The binder covers a surface of helices and connecting loops on the RsbT co-antagonist protein RsbRD N-terminal domain-containing protein, from Bacteria. That surface mixes greasy side chains with charged ones of both signs. Every structure and binding outcome on this page was computed by a structure prediction model, not measured in a laboratory.

Target sequence: MSLTQSLAAKKQEILKSWFQTTVDSYPADTARFLKGQKDPFANPVGKATYQSLDALLDALATGAGRDAMASALDPILRIRAVQTFTPSMATSFVFSLKQIIRKHLPGRGSDADLDMGGLDRQIDEMAMAAFDIYVACREKIYELKATESRNQFFGSLKRAGLIVEAEADGPGF
Starting binder sequence: MSEELREKIREIAEKIYKKAKKKYGKFVEPFESIEDFVRYLVLQAGDSDDPEEALEELEEEYKELD

On the target, Phe41, Ala42 and Pro44 formed one nonpolar patch, Val45, Ile79 and Val82 a second, and Ile141 and Leu144 a third. Arg78, Lys140 and Lys145 were basic, while Asp29 and Glu148 were acidic. The binder was a 66-residue, three-helix minibinder that met this surface with helix 1, the loop after it, helix 2 and the end of helix 3. Each round changed the best design so far, called the template, and mutations joined it only when binding was predicted to improve.

## Round 1

The mutations were F27I and P30S in the loop, and R39W and Y40I on helix 2. In the template, Phe27 lay against target Phe41, Ala42 and Pro44. Pro30 touched Thr30 and Val45 and made a backbone hydrogen bond to Gln83. Arg39 formed a salt bridge with Glu148 beside Leu144 and Lys145, and Tyr40 covered Arg78, Ile79 and Val82.

When the F27I, P30S, R39W, Y40I variant was assessed for binding to the target, it was predicted to bind far less strongly than the template, which stayed unchanged. The model did not settle on a trustworthy placement, so no new contacts can be read. One likely cost is that tryptophan cannot form a salt bridge with Glu148, though the four mutations cannot be separated.

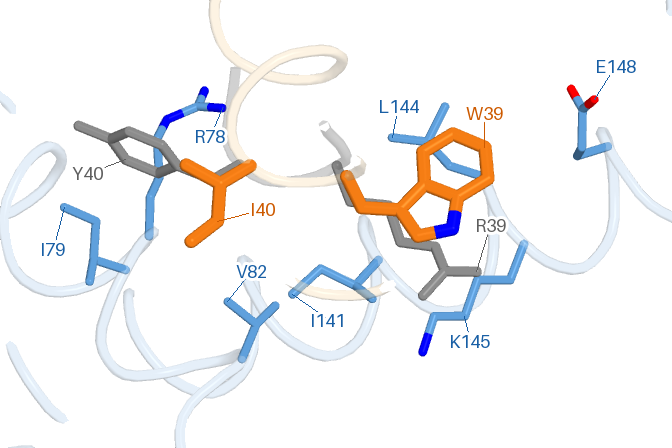
R39W and Y40I, with the old side chains in gray, the new ones in orange and target residues Arg78, Ile79, Val82, Ile141, Leu144, Lys145 and Glu148 in blue. In every panel, a dashed line is a polar contact in that particular model; the text goes by what most predictions agree on, which may be fewer bonds.

## Round 2

This round combined R10L on helix 1, E32S in the loop, D36E on helix 2 and E61K on helix 3. Arg10 had a salt bridge with target Glu148, Glu32 a hydrogen bond to Thr84, and Glu61 a contact with Phe41. Asp36 only grazed Val82.

Together, the R10L, E32S, D36E and E61K substitutions were predicted to reduce affinity for the target, and the template was kept. Leu10 and Ser32 held no steady contact, and Lys61 brushed Pro40, Phe41 and Pro44. Glu36 did gain Val82 and Gln83, but the whole binder shifted. Losing the charge pair at position 10 probably contributed.

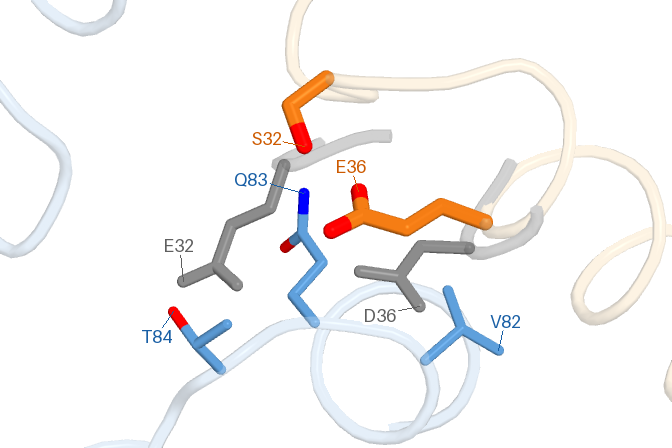
E32S and D36E, shown near target residues Val82, Gln83 and Thr84.

## Round 3

D47E was the only mutation. Asp47, on helix 2, made salt bridges with target Arg78 and Lys140.

D47E in the binder was expected to leave affinity for the target about the same, so the template kept Asp47. Glu47 held the salt bridge with Lys140, while the one with Arg78 was no longer seen. The likely reason for so little change is that both side chains carry the same negative charge.

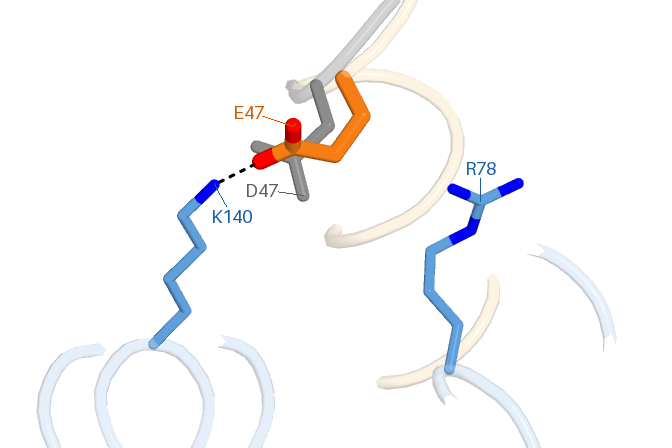
D47E, shown with target residues Arg78 and Lys140.

## Round 4

The mutations were A20R on helix 1 and E64R on helix 3. Ala20 had no steady contact with the target, and Glu64 met Phe41 only lightly.

Next to the template, the A20R, E64R variant was predicted to bind the target better, and both mutations were carried forward. The Arg20 side chain hydrogen-bonded to the backbone of target Phe41 and Ala42 and rested on Pro44, while Arg64 lay against Phe41. Binder Phe27 moved towards Asp29 and Phe33. Arginine's long, polar side chain plausibly suited exposed backbone in a way alanine could not, but the pair was not split.

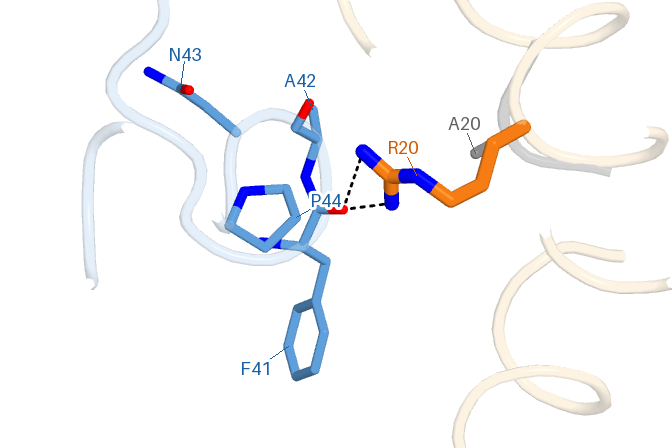
A20R, shown with target residues Phe41, Ala42, Asn43 and Pro44.

## Round 5

Four mutations came together: R20I and Y24F on helix 1, F27K in the loop and D47I on helix 2. Arg20 held the Phe41 and Ala42 backbone, Tyr24 touched Ala42, and Phe27 lay against Asp29 and Phe33. Asp47 bridged to Arg78 and Lys140, with the like-charged Asp74 close by.

R20I, Y24F, F27K, D47I yielded a binder that, compared with the template, was predicted to grip the target far less firmly, and none was kept. No dependable placement emerged. Isoleucine at 47 has no charge to offer two basic residues, which may explain part of the loss.

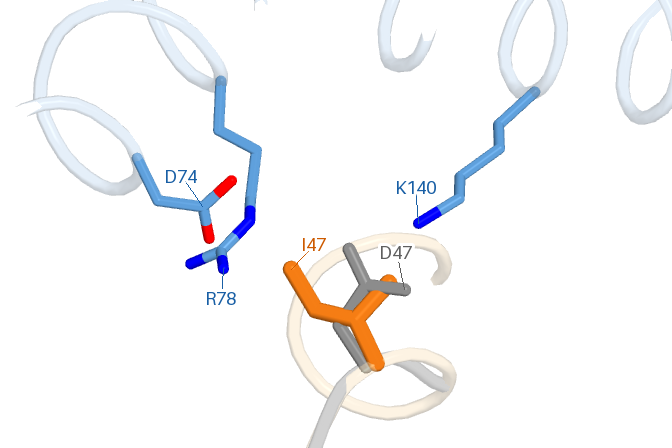
D47I, laid onto the earlier design's pose near target residues Asp74, Arg78 and Lys140.

## Round 6

F27A in the loop was paired with D47E on helix 2. The old Phe27 lay against target Asp29 and Phe33, and Asp47 had its salt bridges with Arg78 and Lys140, close to Asp74.

Binding was assessed for the F27A, D47E variant, which was predicted to bind the target more strongly than the template; both mutations were adopted. Ala27 merely skimmed Asp29 and Thr30, and Glu47 rested on Arg78 without a clear salt bridge. The contacts therefore do not explain the gain. D47E alone had been neutral on an earlier template, which points tentatively to F27A.

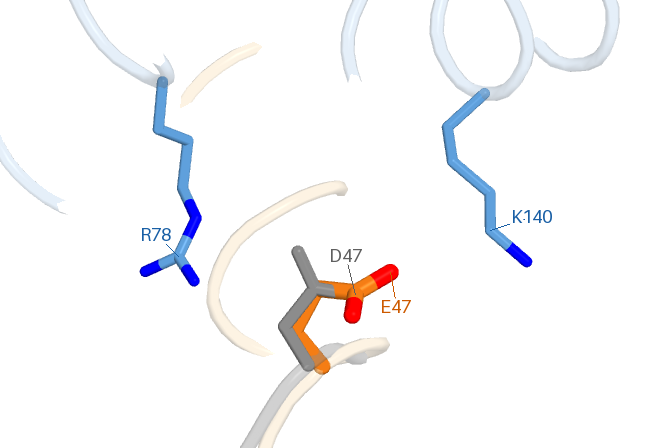
D47E, shown with target residues Arg78 and Lys140.

## Round 7

The set was R6M and R20N on helix 1, L43E on helix 2 and E61L on helix 3. Arg6 was only loosely near target Leu144, and Arg20 held the backbone at Phe41 and Ala42. Leu43 covered Arg78, Lys140 and Ile141, and Glu61 lay against Phe41.

The R6M, R20N, L43E and E61L substitutions were predicted to reduce affinity for the target by a large margin, leaving the template as it was. The model gave no placement worth reading. A charged glutamate is a poor match for nonpolar Ile141, so L43E may have hurt, but the group hides each mutation's share.

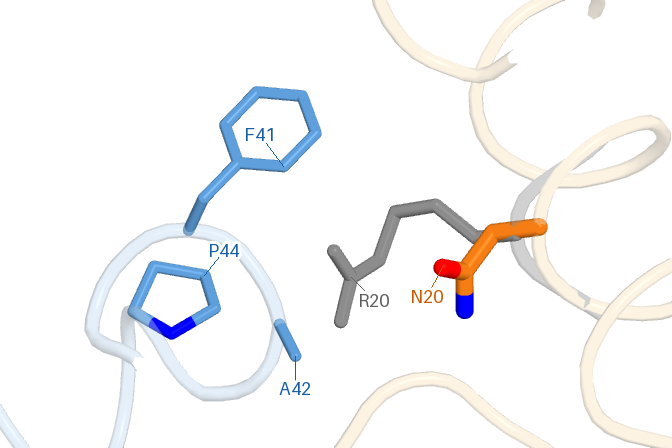
R20N, laid onto the earlier design's pose near target residues Phe41, Ala42 and Pro44.

## Round 8

V42I was tested alone. Val42, on helix 2, lay against target Leu144.

V42I in the binder was expected to raise affinity for the target, and Ile42 entered the template. It kept the Leu144 contact, and Arg39 now reached Leu144 too. Tyr24 gained Phe33 and Pro30 gained Thr30, while Arg20 let go of Pro44. The simplest inference is that isoleucine, slightly larger and equally nonpolar, covered more of the greasy surface.

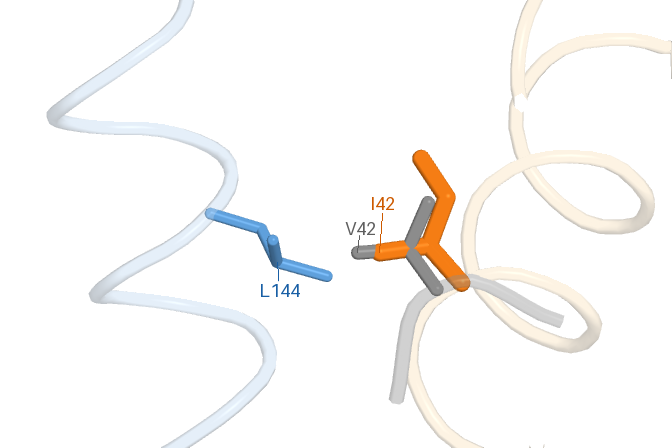
V42I, shown with target residue Leu144.

## Round 9

The mutations were P30A and E32K in the loop, and R39L and Y40F on helix 2. Pro30 touched target Thr30 and Val45 and bonded through its backbone to Gln83, and Glu32 hydrogen-bonded to Thr84. Arg39 had its salt bridge with Glu148, and Tyr40 covered Arg78, Ile79 and Val82.

Next to the template, the P30A, E32K, R39L, Y40F variant was predicted to bind the target far worse, and nothing was carried forward. Ala30 kept Val45 and the backbone bond but lost Thr30. Lys32 kept its hydrogen bond, Leu39 rested on Ile141 and Leu144, and Phe40 no longer met Arg78. Leucine cannot pair with Glu148, a probable part of the cost.

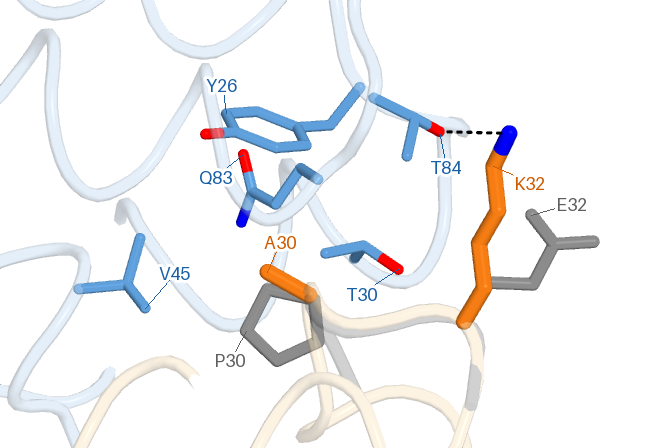
P30A and E32K, shown with target residues Tyr26, Thr30, Val45, Gln83 and Thr84.

## Round 10

V28A and E29F in the loop were joined by I34E and Y40M on helix 2. Val28 lay against target Phe33, Glu29 brushed Thr30, and Ile34 had no steady contact. Tyr40 covered Arg78, Ile79 and Val82.

V28A, E29F, I34E, Y40M yielded a binder predicted to grip the target more firmly than the template, and all four were adopted. Ala28 kept Phe33, and Met40 kept all three of its partners. Phe29 and Glu34 had no steady contact. Pro30 now reached Tyr26, Arg39 reached Ile141, and Arg20 regained Pro44, although Glu32 lost its hydrogen bond to Thr84. Methionine's flexible, nonpolar chain may suit Ile79 and Val82, but the four were never separated.

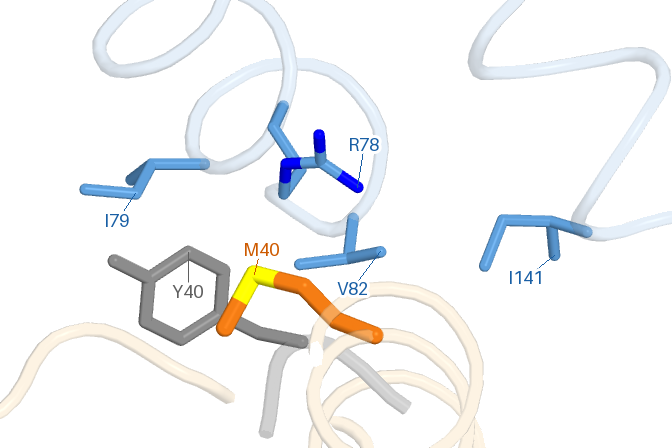
Y40M, shown with target residues Arg78, Ile79, Val82 and Ile141.

## Round 11

P30F in the loop came with M40Y on helix 2. Pro30 touched target Tyr26, Thr30 and Val45 and bonded through its backbone to Gln83, while Met40 covered Arg78, Ile79 and Val82.

The P30F, M40Y variant was assessed for binding to the target and predicted to bind far less strongly than the template, which did not change. Phe30 kept Val45 and the backbone bond but lost Tyr26 and Thr30. Tyr40 met the same residues as Met40. Ala27 also lost its backbone bond to Thr30. Phenylalanine's bulk may have disturbed the loop.

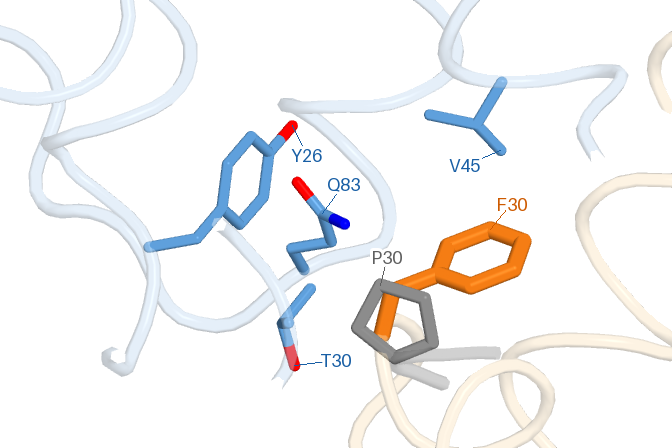
P30F, shown with target residues Tyr26, Thr30, Val45 and Gln83.

## Round 12

The mutations were A27K and P30D in the loop, M40L on helix 2 and R64Y on helix 3. Ala27 touched target Asp29 and bonded through its backbone to Thr30. Pro30 and Met40 had the contacts described in the previous round, and Arg64 lay against Phe41.

The A27K, P30D, M40L and R64Y substitutions were predicted to reduce affinity for the target greatly, so the template stood. Lys27 kept the backbone bond, Leu40 kept its three partners and Tyr64 stayed on Phe41. Asp30, however, only grazed Thr30 and Gln83. A charged aspartate is ill suited to nonpolar Val45, a likely contributor.

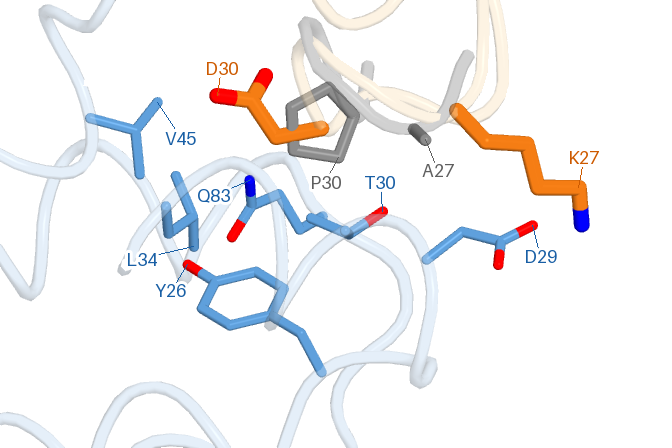
A27K and P30D, shown with target residues Tyr26, Asp29, Thr30, Leu34, Val45 and Gln83.

## Round 13

R64L, on helix 3, was combined with L65F in the tail just after it. Both Arg64 and Leu65 lay against target Phe41.

R64L, L65F in the binder was expected to lower affinity for the target by a wide margin, and the template was retained. Phe65 kept Phe41, but Leu64 scarcely reached it. Elsewhere, Leu43 exchanged Leu144 for Arg78 and Cys137, and Arg39 lost Ile141. Leucine is shorter than arginine, which may account for the weaker contact at 64.

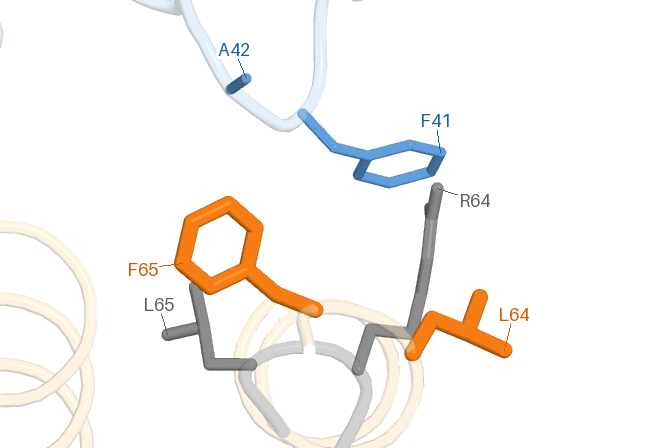
R64L and L65F, shown with target residues Phe41 and Ala42.

## Round 14

R20M on helix 1 was paired with K26S in the loop. The Arg20 side chain hydrogen-bonded to the backbone of target Phe41 and rested on Pro44. Lys26 only skimmed Thr30.

Next to the template, the R20M, K26S variant was predicted to bind the target worse, and neither mutation was kept. Met20 had no steady contact, Ser26 still skimmed Thr30, and Leu65 came away from Phe41. Methionine cannot replace arginine's hydrogen bond, which probably explains some of the loss.

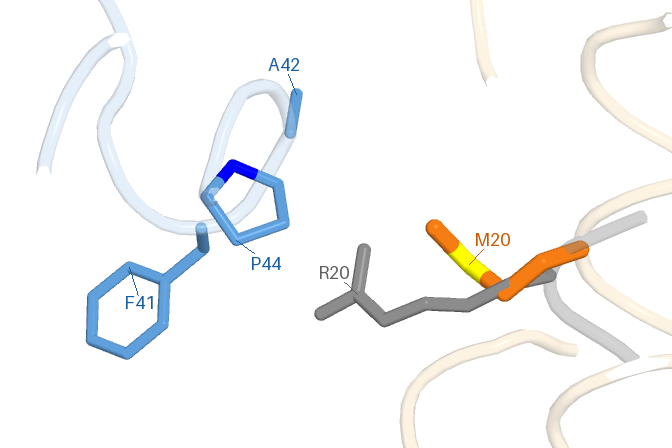
R20M, shown with target residues Phe41, Ala42 and Pro44.

## Round 15

The mutations were E32Y in the loop and M40L on helix 2. Glu32 lay against target Thr84, and Met40 covered Arg78, Ile79 and Val82.

E32Y, M40L yielded a binder predicted to grip the target far less firmly than the template, which was left alone. Tyr32 turned from Thr84 to Val82 and Gln83, while Leu40 kept all three of its partners. Leu43 and Glu47 gained Arg78, and Arg39 lost Ile141. These contacts do not account for so large a drop.

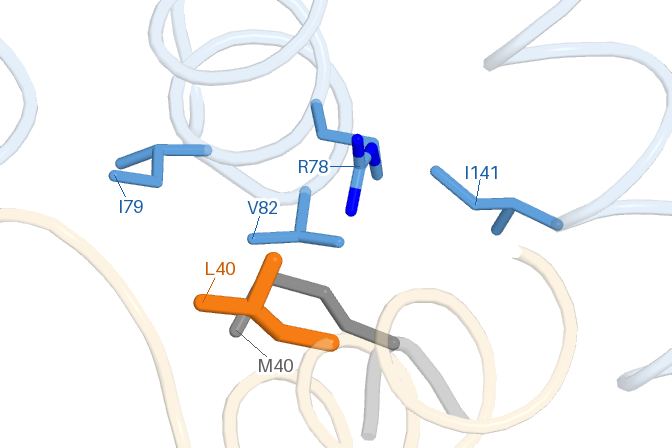
M40L, shown with target residues Arg78, Ile79, Val82 and Ile141.

## Round 16

A27F and A28V in the loop were tested with M40Y and Q44N on helix 2. Ala27 touched target Asp29 and bonded through its backbone to Thr30, Ala28 lay against Phe33, Met40 covered Arg78, Ile79 and Val82, and Gln44 met Arg78.

Assessed for binding to the target, the A27F, A28V, M40Y, Q44N variant was predicted to bind less strongly than the template, so none was adopted. Phe27 spread over Asp29, Thr30 and Phe33, and Asn44 gained a hydrogen bond to Arg78. Val28 lost its contact, and Glu47 lost Lys140. Extra bulk in the loop may have cost more than its contacts returned.

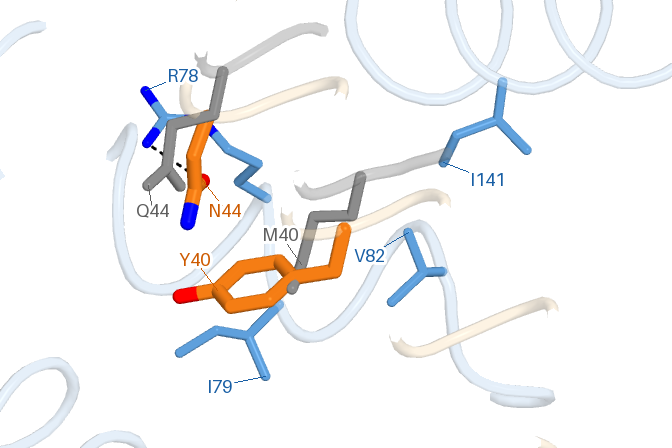
M40Y and Q44N, shown with target residues Arg78, Ile79, Val82 and Ile141.

## Round 17

P30I in the loop came with R64A on helix 3. Pro30 touched target Tyr26, Thr30 and Val45 and bonded through its backbone to Gln83, and Arg64 lay against Phe41.

The P30I and R64A substitutions were predicted to reduce affinity for the target strongly, and the template held. Ile30 kept its side-chain partners and added Leu34, and Ala64 still met Phe41. The backbone bonds from position 30 to Gln83 and from Ala27 to Thr30 both disappeared, a plausible source of the loss.

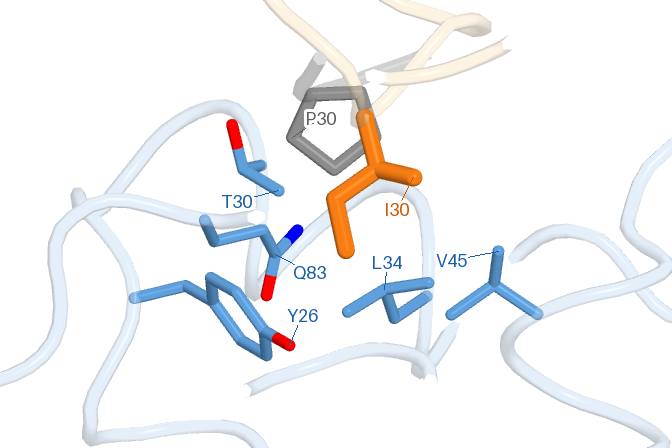
P30I, shown with target residues Tyr26, Thr30, Leu34, Val45 and Gln83.

## Round 18

K26I in the loop was combined with R64Y on helix 3. Lys26 skimmed target Thr30, and Arg64 lay against Phe41.

K26I, R64Y in the binder was expected to lower affinity for the target substantially, and the template was unchanged. Ile26 and Tyr64 met the same target residues as before, so the contacts leave the result unexplained.

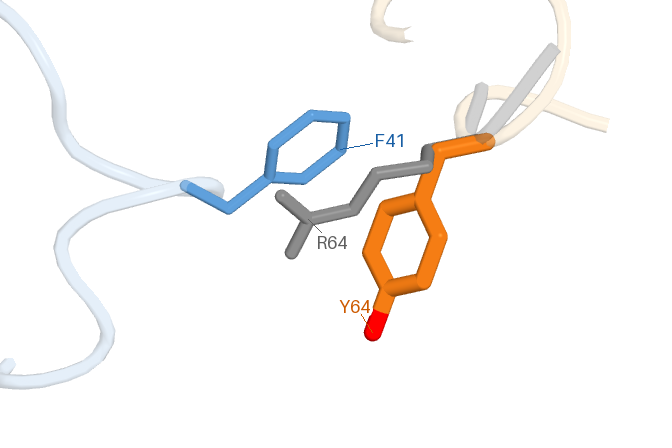
R64Y, shown with target residue Phe41.

## Round 19

The mutations were L43M on helix 2 and L65Y in the tail. Leu43 lay against target Lys140, Ile141 and Leu144, and Leu65 against Phe41.

Next to the template, the L43M, L65Y variant was predicted to bind the target far worse, and neither mutation was taken up. Met43 gained Arg78 and Cys137 but lost Leu144, and Tyr65 stayed on Phe41. Glu47 now sat near Asp74, where repulsion between like charges may have added to the cost.

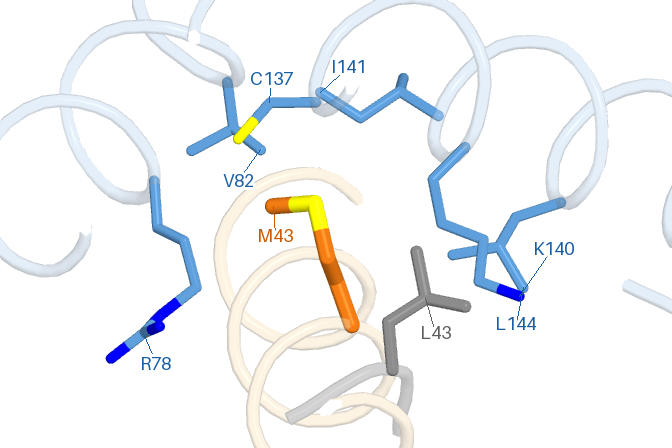
L43M, shown with target residues Arg78, Val82, Cys137, Lys140, Ile141 and Leu144.

## The best design

The round 10 design remained the best overall, and its predicted binding was far stronger than that of the starting design. It carried A20R, F27A, V28A, E29F, I34E, Y40M, V42I, D47E and E64R.

Final binder sequence: MSEELREKIREIAEKIYKKRKKKYGKAAFPFESEEDFVRMLILQAGESDDPEEALEELEEEYKRLD

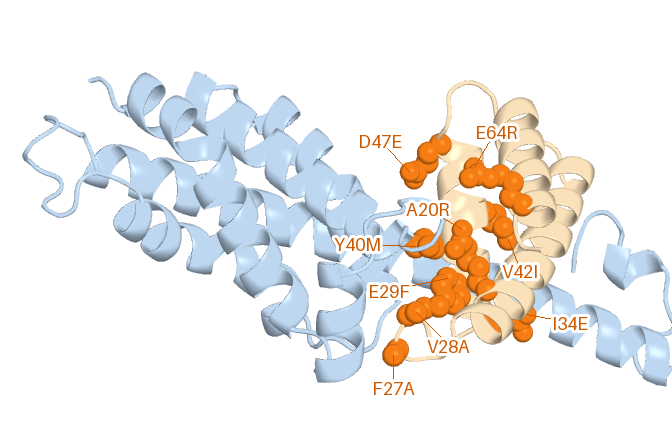
The whole final complex, with the target in pale blue, the binder in pale orange and the side chains that differ from the start as orange spheres.

## What this target wants from a binder

The predictions favored a compact loop between helices 1 and 2. Pro30 sat near Tyr26, Thr30 and Val45 and bonded through its backbone to Gln83. Serine, alanine, phenylalanine, aspartate and isoleucine there all appeared in variants predicted to be far weaker, though always with other mutations. Keeping proline is the safest reading. Small residues at 27 and 28 came with gains, while lysine or phenylalanine at 27 came with losses.

On helix 2, the nonpolar surface called for nonpolar side chains. Ile42 against Leu144 is the clearest lesson, because V42I was tested alone. Leu43 is best kept, since glutamate and methionine both featured in much weaker variants. Met40 was part of a winning group, and leucine or tyrosine in its place only ever appeared in losing ones, despite similar contacts.

Charge mattered around that greasy core. The predictions favored arginine at 39, and probably at 10, to pair with Glu148, and an acid at 47 to face Arg78 and Lys140. Aspartate and glutamate at 47 were about equal when compared directly.

Near Phe41, arginine at 20 could hold the target's backbone, and isoleucine, asparagine and methionine there all came with losses. Arginine at 64 and leucine at 65 also look worth keeping, though no variant isolated either. Above all, similar contacts did not guarantee similar predicted binding, so single mutations at 30, 40 and 64 would teach the most.